Researcher: The target is a NUDIX domain-containing protein from Geminicoccus, with this sequence: MRPGRPRHFEVLERQEVWRGFFRAEHLRIRHERFSGGEVECARELWRQRAAVAVLPYDPATDRVLLVEQFRAGAIESPEGPWVLEAIAGMIDGADGAEETARRESLEEAGLVLDHLEEVAEFLSSPGCTTERVHVFLGLATLPEQGAVFGLAHEGEDILTHVMSFEAAMAGLAERRILGVTALIGLQALALRRPALRAARPAASALPSPVAAD

The starting minibinder is: GFSREDLREAFDTLASVLRRKGMSEEEIEEVEREVLETFDAKGDDFDQLTAQELFARFLRRAKRRR

Structure prediction before any mutation:
Amino acid sequence: MRPGRPRHFEVLERQEVWRGFFRAEHLRIRHERFSGGEVECARELWRQRAAVAVLPYDPATDRVLLVEQFRAGAIESPEGPWVLEAIAGMIDGADGAEETARRESLEEAGLVLDHLEEVAEFLSSPGCTTERVHVFLGLATLPEQGAVFGLAHEGEDILTHVMSFEAAMAGLAERRILGVTALIGLQALALRRPALRAARPAASALPSPVAAD
Amino acid sequence: GFSREDLREAFDTLASVLRRKGMSEEEIEEVEREVLETFDAKGDDFDQLTAQELFARFLRRAKRRR
Repeated sequence: MRPGRPRHFEVLERQEVWRGFFRAEHLRIRHERFSGGEVECARELWRQRAAVAVLPYDPATDRVLLVEQFRAGAIESPEGPWVLEAIAGMIDGADGAEETARRESLEEAGLVLDHLEEVAEFLSSPGCTTERVHVFLGLATLPEQGAVFGLAHEGEDILTHVMSFEAAMAGLAERRILGVTALIGLQALALRRPALRAARPAASALPSPVAAD
Repeated sequence: GFSREDLREAFDTLASVLRRKGMSEEEIEEVEREVLETFDAKGDDFDQLTAQELFARFLRRAKRRR
């Protein structure tokens, strides 16, 4: 009886079938089976850089910010191709994950993050893509309402949505929020929210007491 | 409050964005001077939301300066 698990695999062929913004490959792979022996299979693979996602949270007002943008992968979705997500961007070779998270938050949402904590990590769809996403909670003072960002030259058109934590969780429960970065970010926030609310930043600015006179 | 060190860290992010949009280092230095002048002028009234509003204006100006 062999209680072990499969450990060995081999990429037999790797053929680049597309090279554009990212790469697509056709692979032939041989790997061990759980039932013993080996199997060969063909797979199509999108090679993608790692990414960050940032869920901004304002603990003083208990609000989050989500972004909405057109997503080609959702064109045939019954809910339509404008998808609510966390702030997201690819990590490029010059920046680390935290630097990328701060930069994307400023570009996509106009936010200066106060504190940033990595709270989750996931593989988006490992059957077909290499994408790995690092999820951050980013503390910030959120504006009163959302705005449009990234509207300059031809491609990025992002609407920010500022809503209460309760409204965001209702959106998940009712399947109105379908972006996976929002799902994971909000669930991670739910686990941490009590501590973050207890440690809230200073309240609204009040006049300082007069020390003398 | 929003300290000068907080502002330095926030400005480093703004500078990174402006550089990626093609702004020269000399132009970025001018933005830095304007940011610091605003910070000094507002004193205790400069908070995180103030920084965000200010930075948004510089990002819009960068687009128009092509």

Modeller: All structures and binding outcomes here are computed predictions, not measurements.

Researcher: The first step is A10W, in the binder's first helix, where alanine rests against target Val112. What happens?

Modeller: It ranks far worse than the starting design, which stays the baseline. The binder can no longer be placed reliably, which suggests that this spot lacks room for tryptophan.

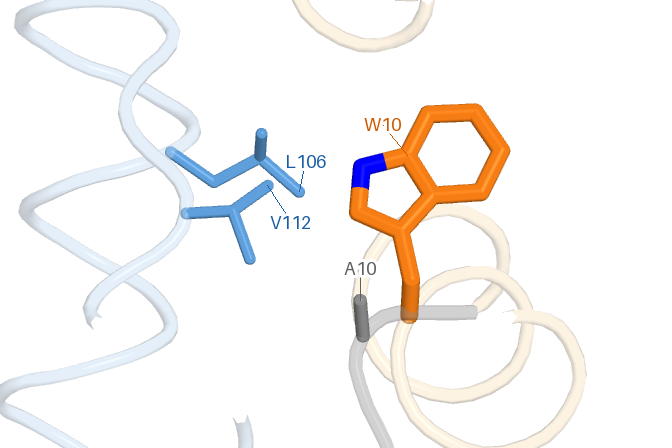
A10W beside target Leu106 and Val112, with the old side chain gray, the new one orange and target residues blue. Only one of the repeated predictions is pictured each time, with dashes for its possible hydrogen bonds; the description keeps to bonds found in a majority of the models.

Researcher: What about A56R, in the third helix? That alanine has no lasting contact with the target.

Modeller: It comes out ahead in the prediction and becomes the baseline. Arg56 lies against target Phe149, probably because its long side chain reaches an aromatic surface that alanine cannot.

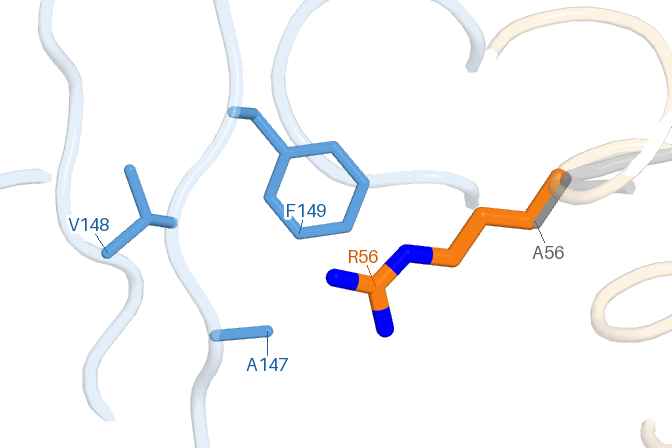
A56R with target Ala147, Val148 and Phe149.

Researcher: G1S changes the binder's first residue, a loop glycine with no regular target partner.

Modeller: The ranking is about the same, so the swap is not kept. Serine finds no steady partner either.

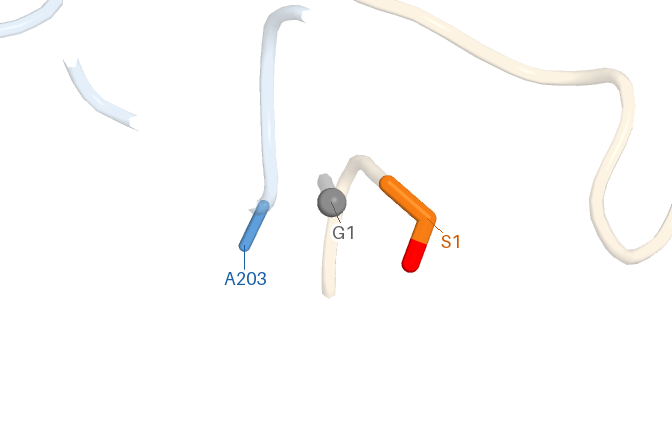
G1S with target Ala203.

Researcher: And V17I? This first-helix valine touches target Arg103 and Glu107.

Modeller: It comes out roughly level, and the baseline stands. Isoleucine keeps those contacts and reaches target Leu106, while binder Gln48 gains a hydrogen bond to target Asp114. Added contacts need not bring a predicted gain.

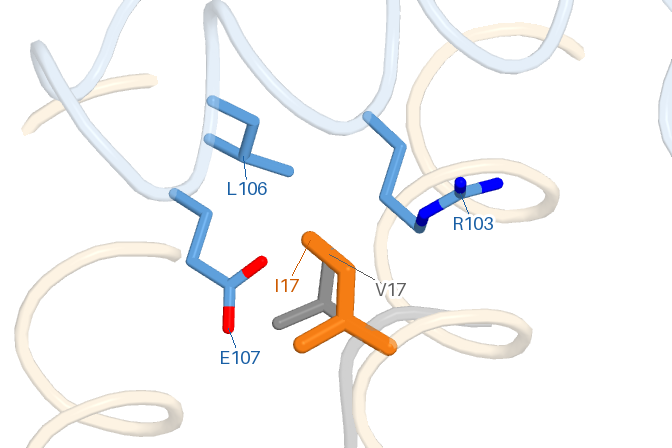
V17I with target Arg103, Leu106 and Glu107.

Researcher: A helical turn away, T13W replaces a threonine lying against target Arg102 and Leu106.

Modeller: That is far inferior by the score and is dropped. Tryptophan touches target Glu99 and Arg102 but loses Leu106, and the binder shifts, with its Gln48 again bonding to target Asp114. The bulky ring probably keeps the helix from seating as before.

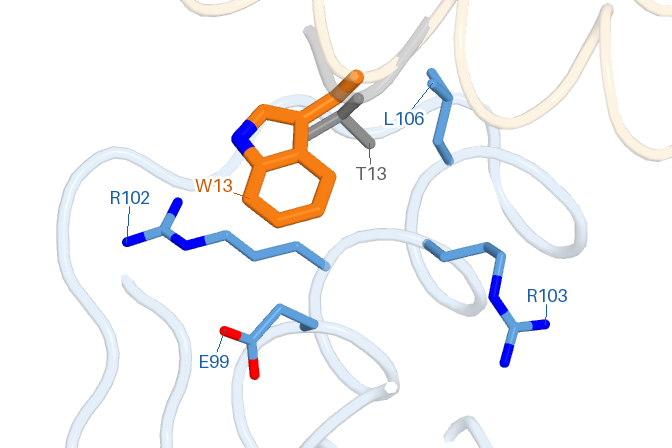
T13W with target Glu99, Arg102, Arg103 and Leu106.

Researcher: How does G1S/V17I/K21Y/L59I fare? Besides the two familiar swaps, it replaces first-helix Lys21, which forms a salt bridge with target Glu107, and third-helix Leu59, which touches target Leu106.

Modeller: It ranks better, and all four swaps enter the baseline. Tyr21 hydrogen-bonds to target Glu107, Ile17 and Ile59 both meet target Leu106, and Ser1 stays free. Elsewhere, binder Gln48 bonds to target Asp114, Gln52 reaches target Gly110, and Lys63 pairs with target Glu156, while Leu14 eases off target Leu106. Since G1S and V17I are neutral alone, the gain may come from the other swaps or from the combination.

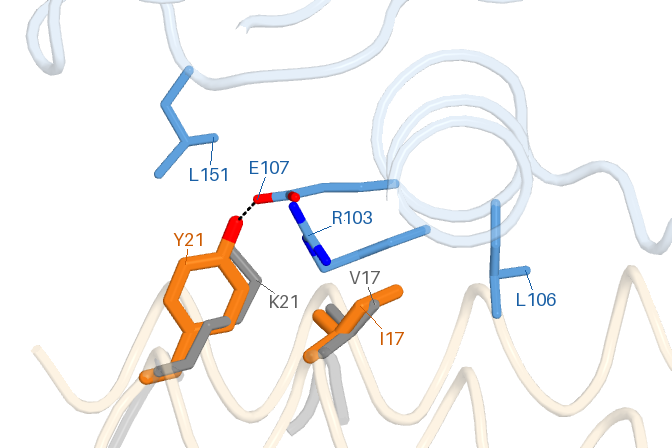
V17I/K21Y with target Arg103, Leu106, Glu107 and Leu151.

Researcher: Next is F39K, in the second helix, where phenylalanine makes no sustained target contact.

Modeller: By the model, it is less likely to bind, so Phe39 stays. Lysine makes no such contact either, so the interface doesn't explain this. The phenylalanine may support the binder's own fold.

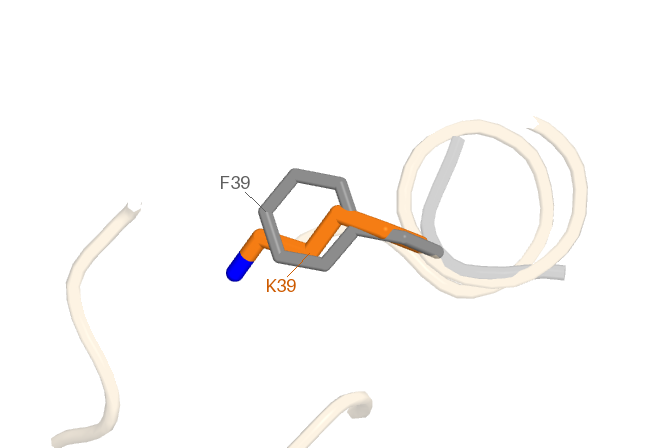
F39K, with no target residue close enough to draw.

Researcher: What of R8A? This first-helix arginine also lacks a steady target partner.

Modeller: The prediction is essentially unchanged, as is the baseline. Alanine stays off the target too, so this side chain seems to matter little.

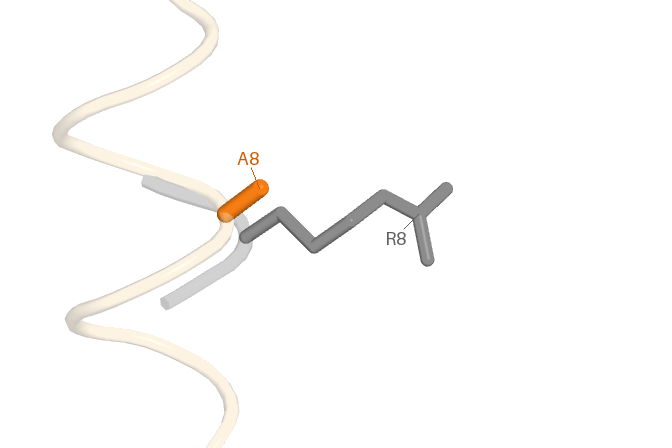
R8A, with no target residue near enough to show.

Researcher: Now L14I/R20N/L49I. In the first helix, Leu14 grazes target Leu106, and Arg20 forms salt bridges with target Asp92 and Asp95 while lying against the like-charged Arg103. Third-helix Leu49 touches target Thr141.

Modeller: It falls far behind in the prediction and is discarded. Ile14 meets target Leu106 and Ile49 still meets target Thr141, but Asn20 only brushes target Arg103. Losing the salt bridges to a short, neutral side chain is a plausible cause, though that swap isn't isolated.

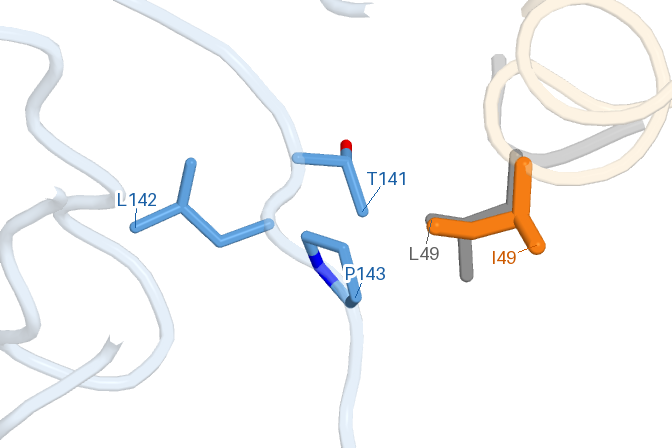
L49I with target Thr141, Leu142 and Pro143.

Researcher: Consider Y21W/Q48V/R66Q. Tyr21 hydrogen-bonds to target Glu107. Third-helix Gln48 bonds to the target backbone at Val112 and Thr141, and to the Asp114 and Thr141 side chains. Arg66, at the binder's tail, has no steady partner.

Modeller: This is superior by the score and becomes the baseline. Trp21 keeps the bond to target Glu107, Val48 nestles against target Val112 and Thr141, and Gln66 skims target His153. Binder Lys63 moves its salt bridge from target Glu156 to Glu107, and its backbone bonds to His153. A compact nonpolar contact may serve as well as hydrogen bonds that compete with water, but no single swap can take the credit.

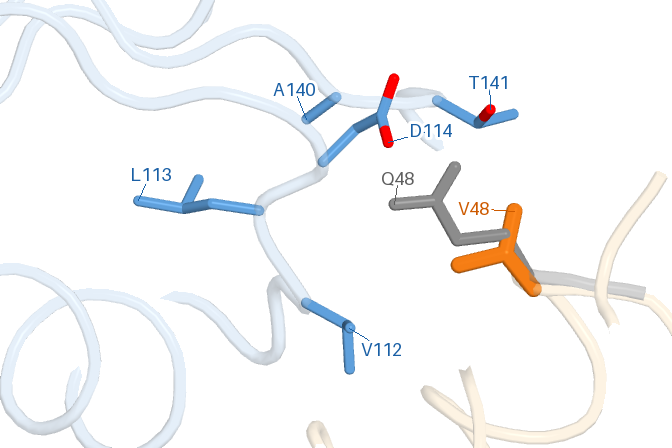
Q48V with target Val112, Asp114 and Thr141.

Researcher: W21Y/M23L/E37A/V48Q reverts the tryptophan at target Glu107 and the valine at target Val112 and Thr141. It also changes loop Met23 and second-helix Glu37, neither in steady contact with the target.

Modeller: It ranks worse, so the baseline holds. Tyr21 bonds to target Glu107 and Gln48 recovers its bonds to the target backbone. Binder Phe2 reaches target Val112, but Lys63 lets go of target Glu107 and His153. This fits a preference for Trp21 with Val48, although the other swaps could contribute.

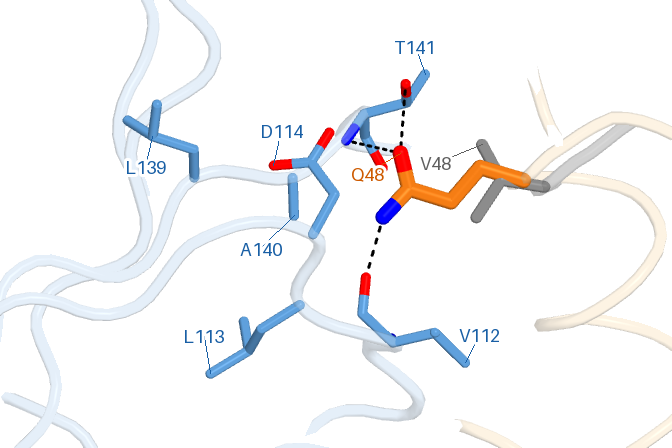
V48Q with target Val112, Asp114 and Thr141.

Researcher: And A10S/L49F/F55L? Ala10 touches target Val112, Leu49 touches target Thr141, and third-helix Phe55 spans target Leu106 and Val112.

Modeller: The model finds it far less likely to bind, and it is set aside. With no dependable placement, there are no new contacts to read. A polar serine and a smaller leucine may cover the nonpolar patch poorly, or the new phenylalanine may crowd its neighbours.

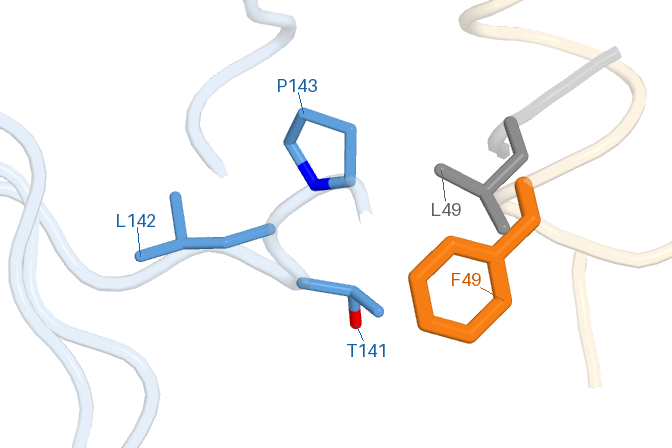
L49F with target Thr141, Leu142 and Pro143.

Researcher: What does L14F/R56E/R60P do? Leu14 grazes target Leu106. Arg56 lies on target Phe149 and, in this baseline, bonds to the backbone of Val148. Third-helix Arg60 brushes target Leu151.

Modeller: It ranks far worse and is not kept. Phe14 meets target Leu106, Glu56 keeps target Phe149 but loses the backbone bond, and Pro60 has no steady partner. The binder shifts: its Trp21 leans on target Glu107 and Leu151, Ile59 leaves target Leu106, and Lys63 leaves target Glu107. Glutamate cannot donate arginine's hydrogen bond, and proline tends to break helices, so either could contribute.

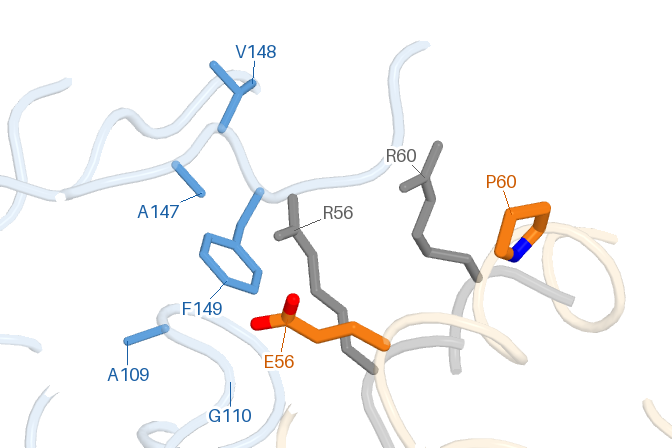
R56E/R60P with target Ala147, Val148 and Phe149.

Researcher: Take W21Y/V48E/Q52R. Trp21 bonds to target Glu107, and Val48 touches target Val112 and Thr141. Third-helix Gln52 sits against target Gly110, Leu111 and Val112, bonding to the backbone of Val112 and Thr141.

Modeller: It is far inferior by the score, leaving the baseline in place. No trustworthy arrangement emerges. Arginine may not fit glutamine's niche, and Glu48 may be repelled by target Asp114, but these effects can't be separated.

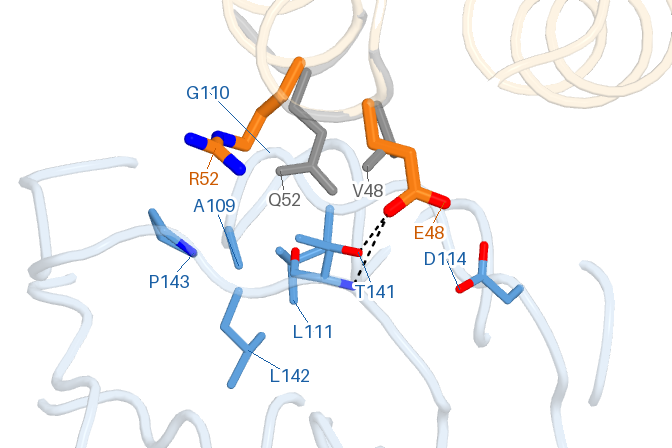
V48E/Q52R with target Gly110, Leu111, Asp114 and Thr141.

Researcher: W21K/Q52F/R56I replaces that same backbone-bonding glutamine, the tryptophan at target Glu107, and the arginine at target Val148 and Phe149.

Modeller: It comes out far behind in the prediction and is dropped. The binder's position is again uncertain. The side chains of Phe52 and Ile56 cannot form hydrogen bonds, which may cost the binder its hold on the target backbone.

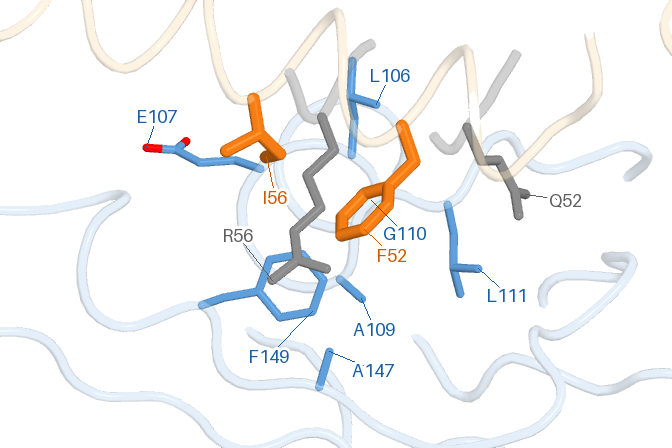
Q52F/R56I with target Gly110, Leu111 and Phe149.

Researcher: How about L49Y alone, replacing the leucine against target Thr141?

Modeller: It ranks worse, so leucine stays. Tyrosine keeps that contact and bonds to the backbone of target Leu142. However, binder Val48 loses target Val112, and Lys63 loses its bond to target His153 and a salt bridge with target Glu154. Accommodating the ring seems to cost more than the new bond returns.

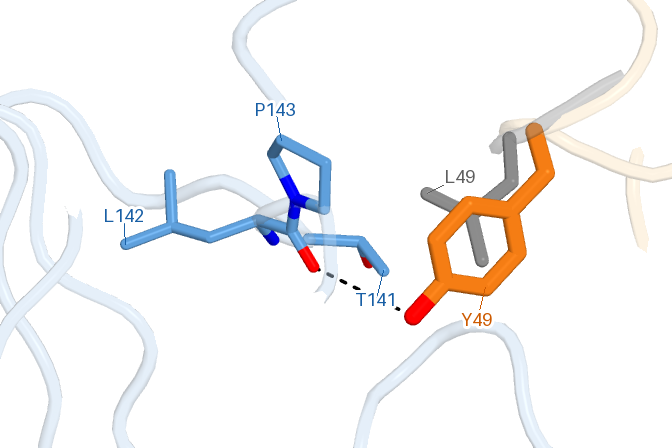
L49Y with target Thr141, Leu142 and Pro143.

Researcher: Which design is best overall?

Modeller: The one carrying G1S/V17I/K21W/Q48V/A56R/L59I/R66Q, which ranks far better than the start and has a confidently predicted interface. Its sequence is: SFSREDLREAFDTLASILRRWGMSEEEIEEVEREVLETFDAKGDDFDVLTAQELFRRFIRRAKRRQ

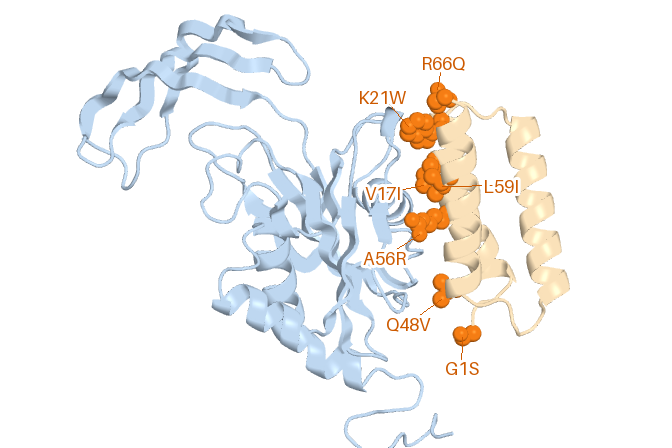
The final complex, with the target pale blue, the binder pale orange and side chains that differ from the start as orange spheres.

Researcher: What does this target want from a binder?

Modeller: The predictions favor close, largely nonpolar cover of target Leu106, Val112 and Thr141, supplied by binder Ala10, Thr13 and Ile17 on the first helix and Val48, Leu49, Phe55 and Ile59 on the third. They also favor hydrogen bonds to the target backbone from binder Gln52 and Arg56. That arginine, which also lies on target Phe149, is the only gain traced to a single swap.

Around this patch, the favored design meets acidic residues with positive charges or hydrogen-bond donors: binder Arg20 at target Asp92, Trp21 at target Glu107, and Lys63 at target Glu107 and Glu154.

Single swaps argue against tryptophan at binder positions 10 and 13, tyrosine at 49 and lysine at 39. Combined swaps suggest, less directly, keeping Arg20 and Gln52 and avoiding proline in the third helix or acidic side chains at 48 and 56.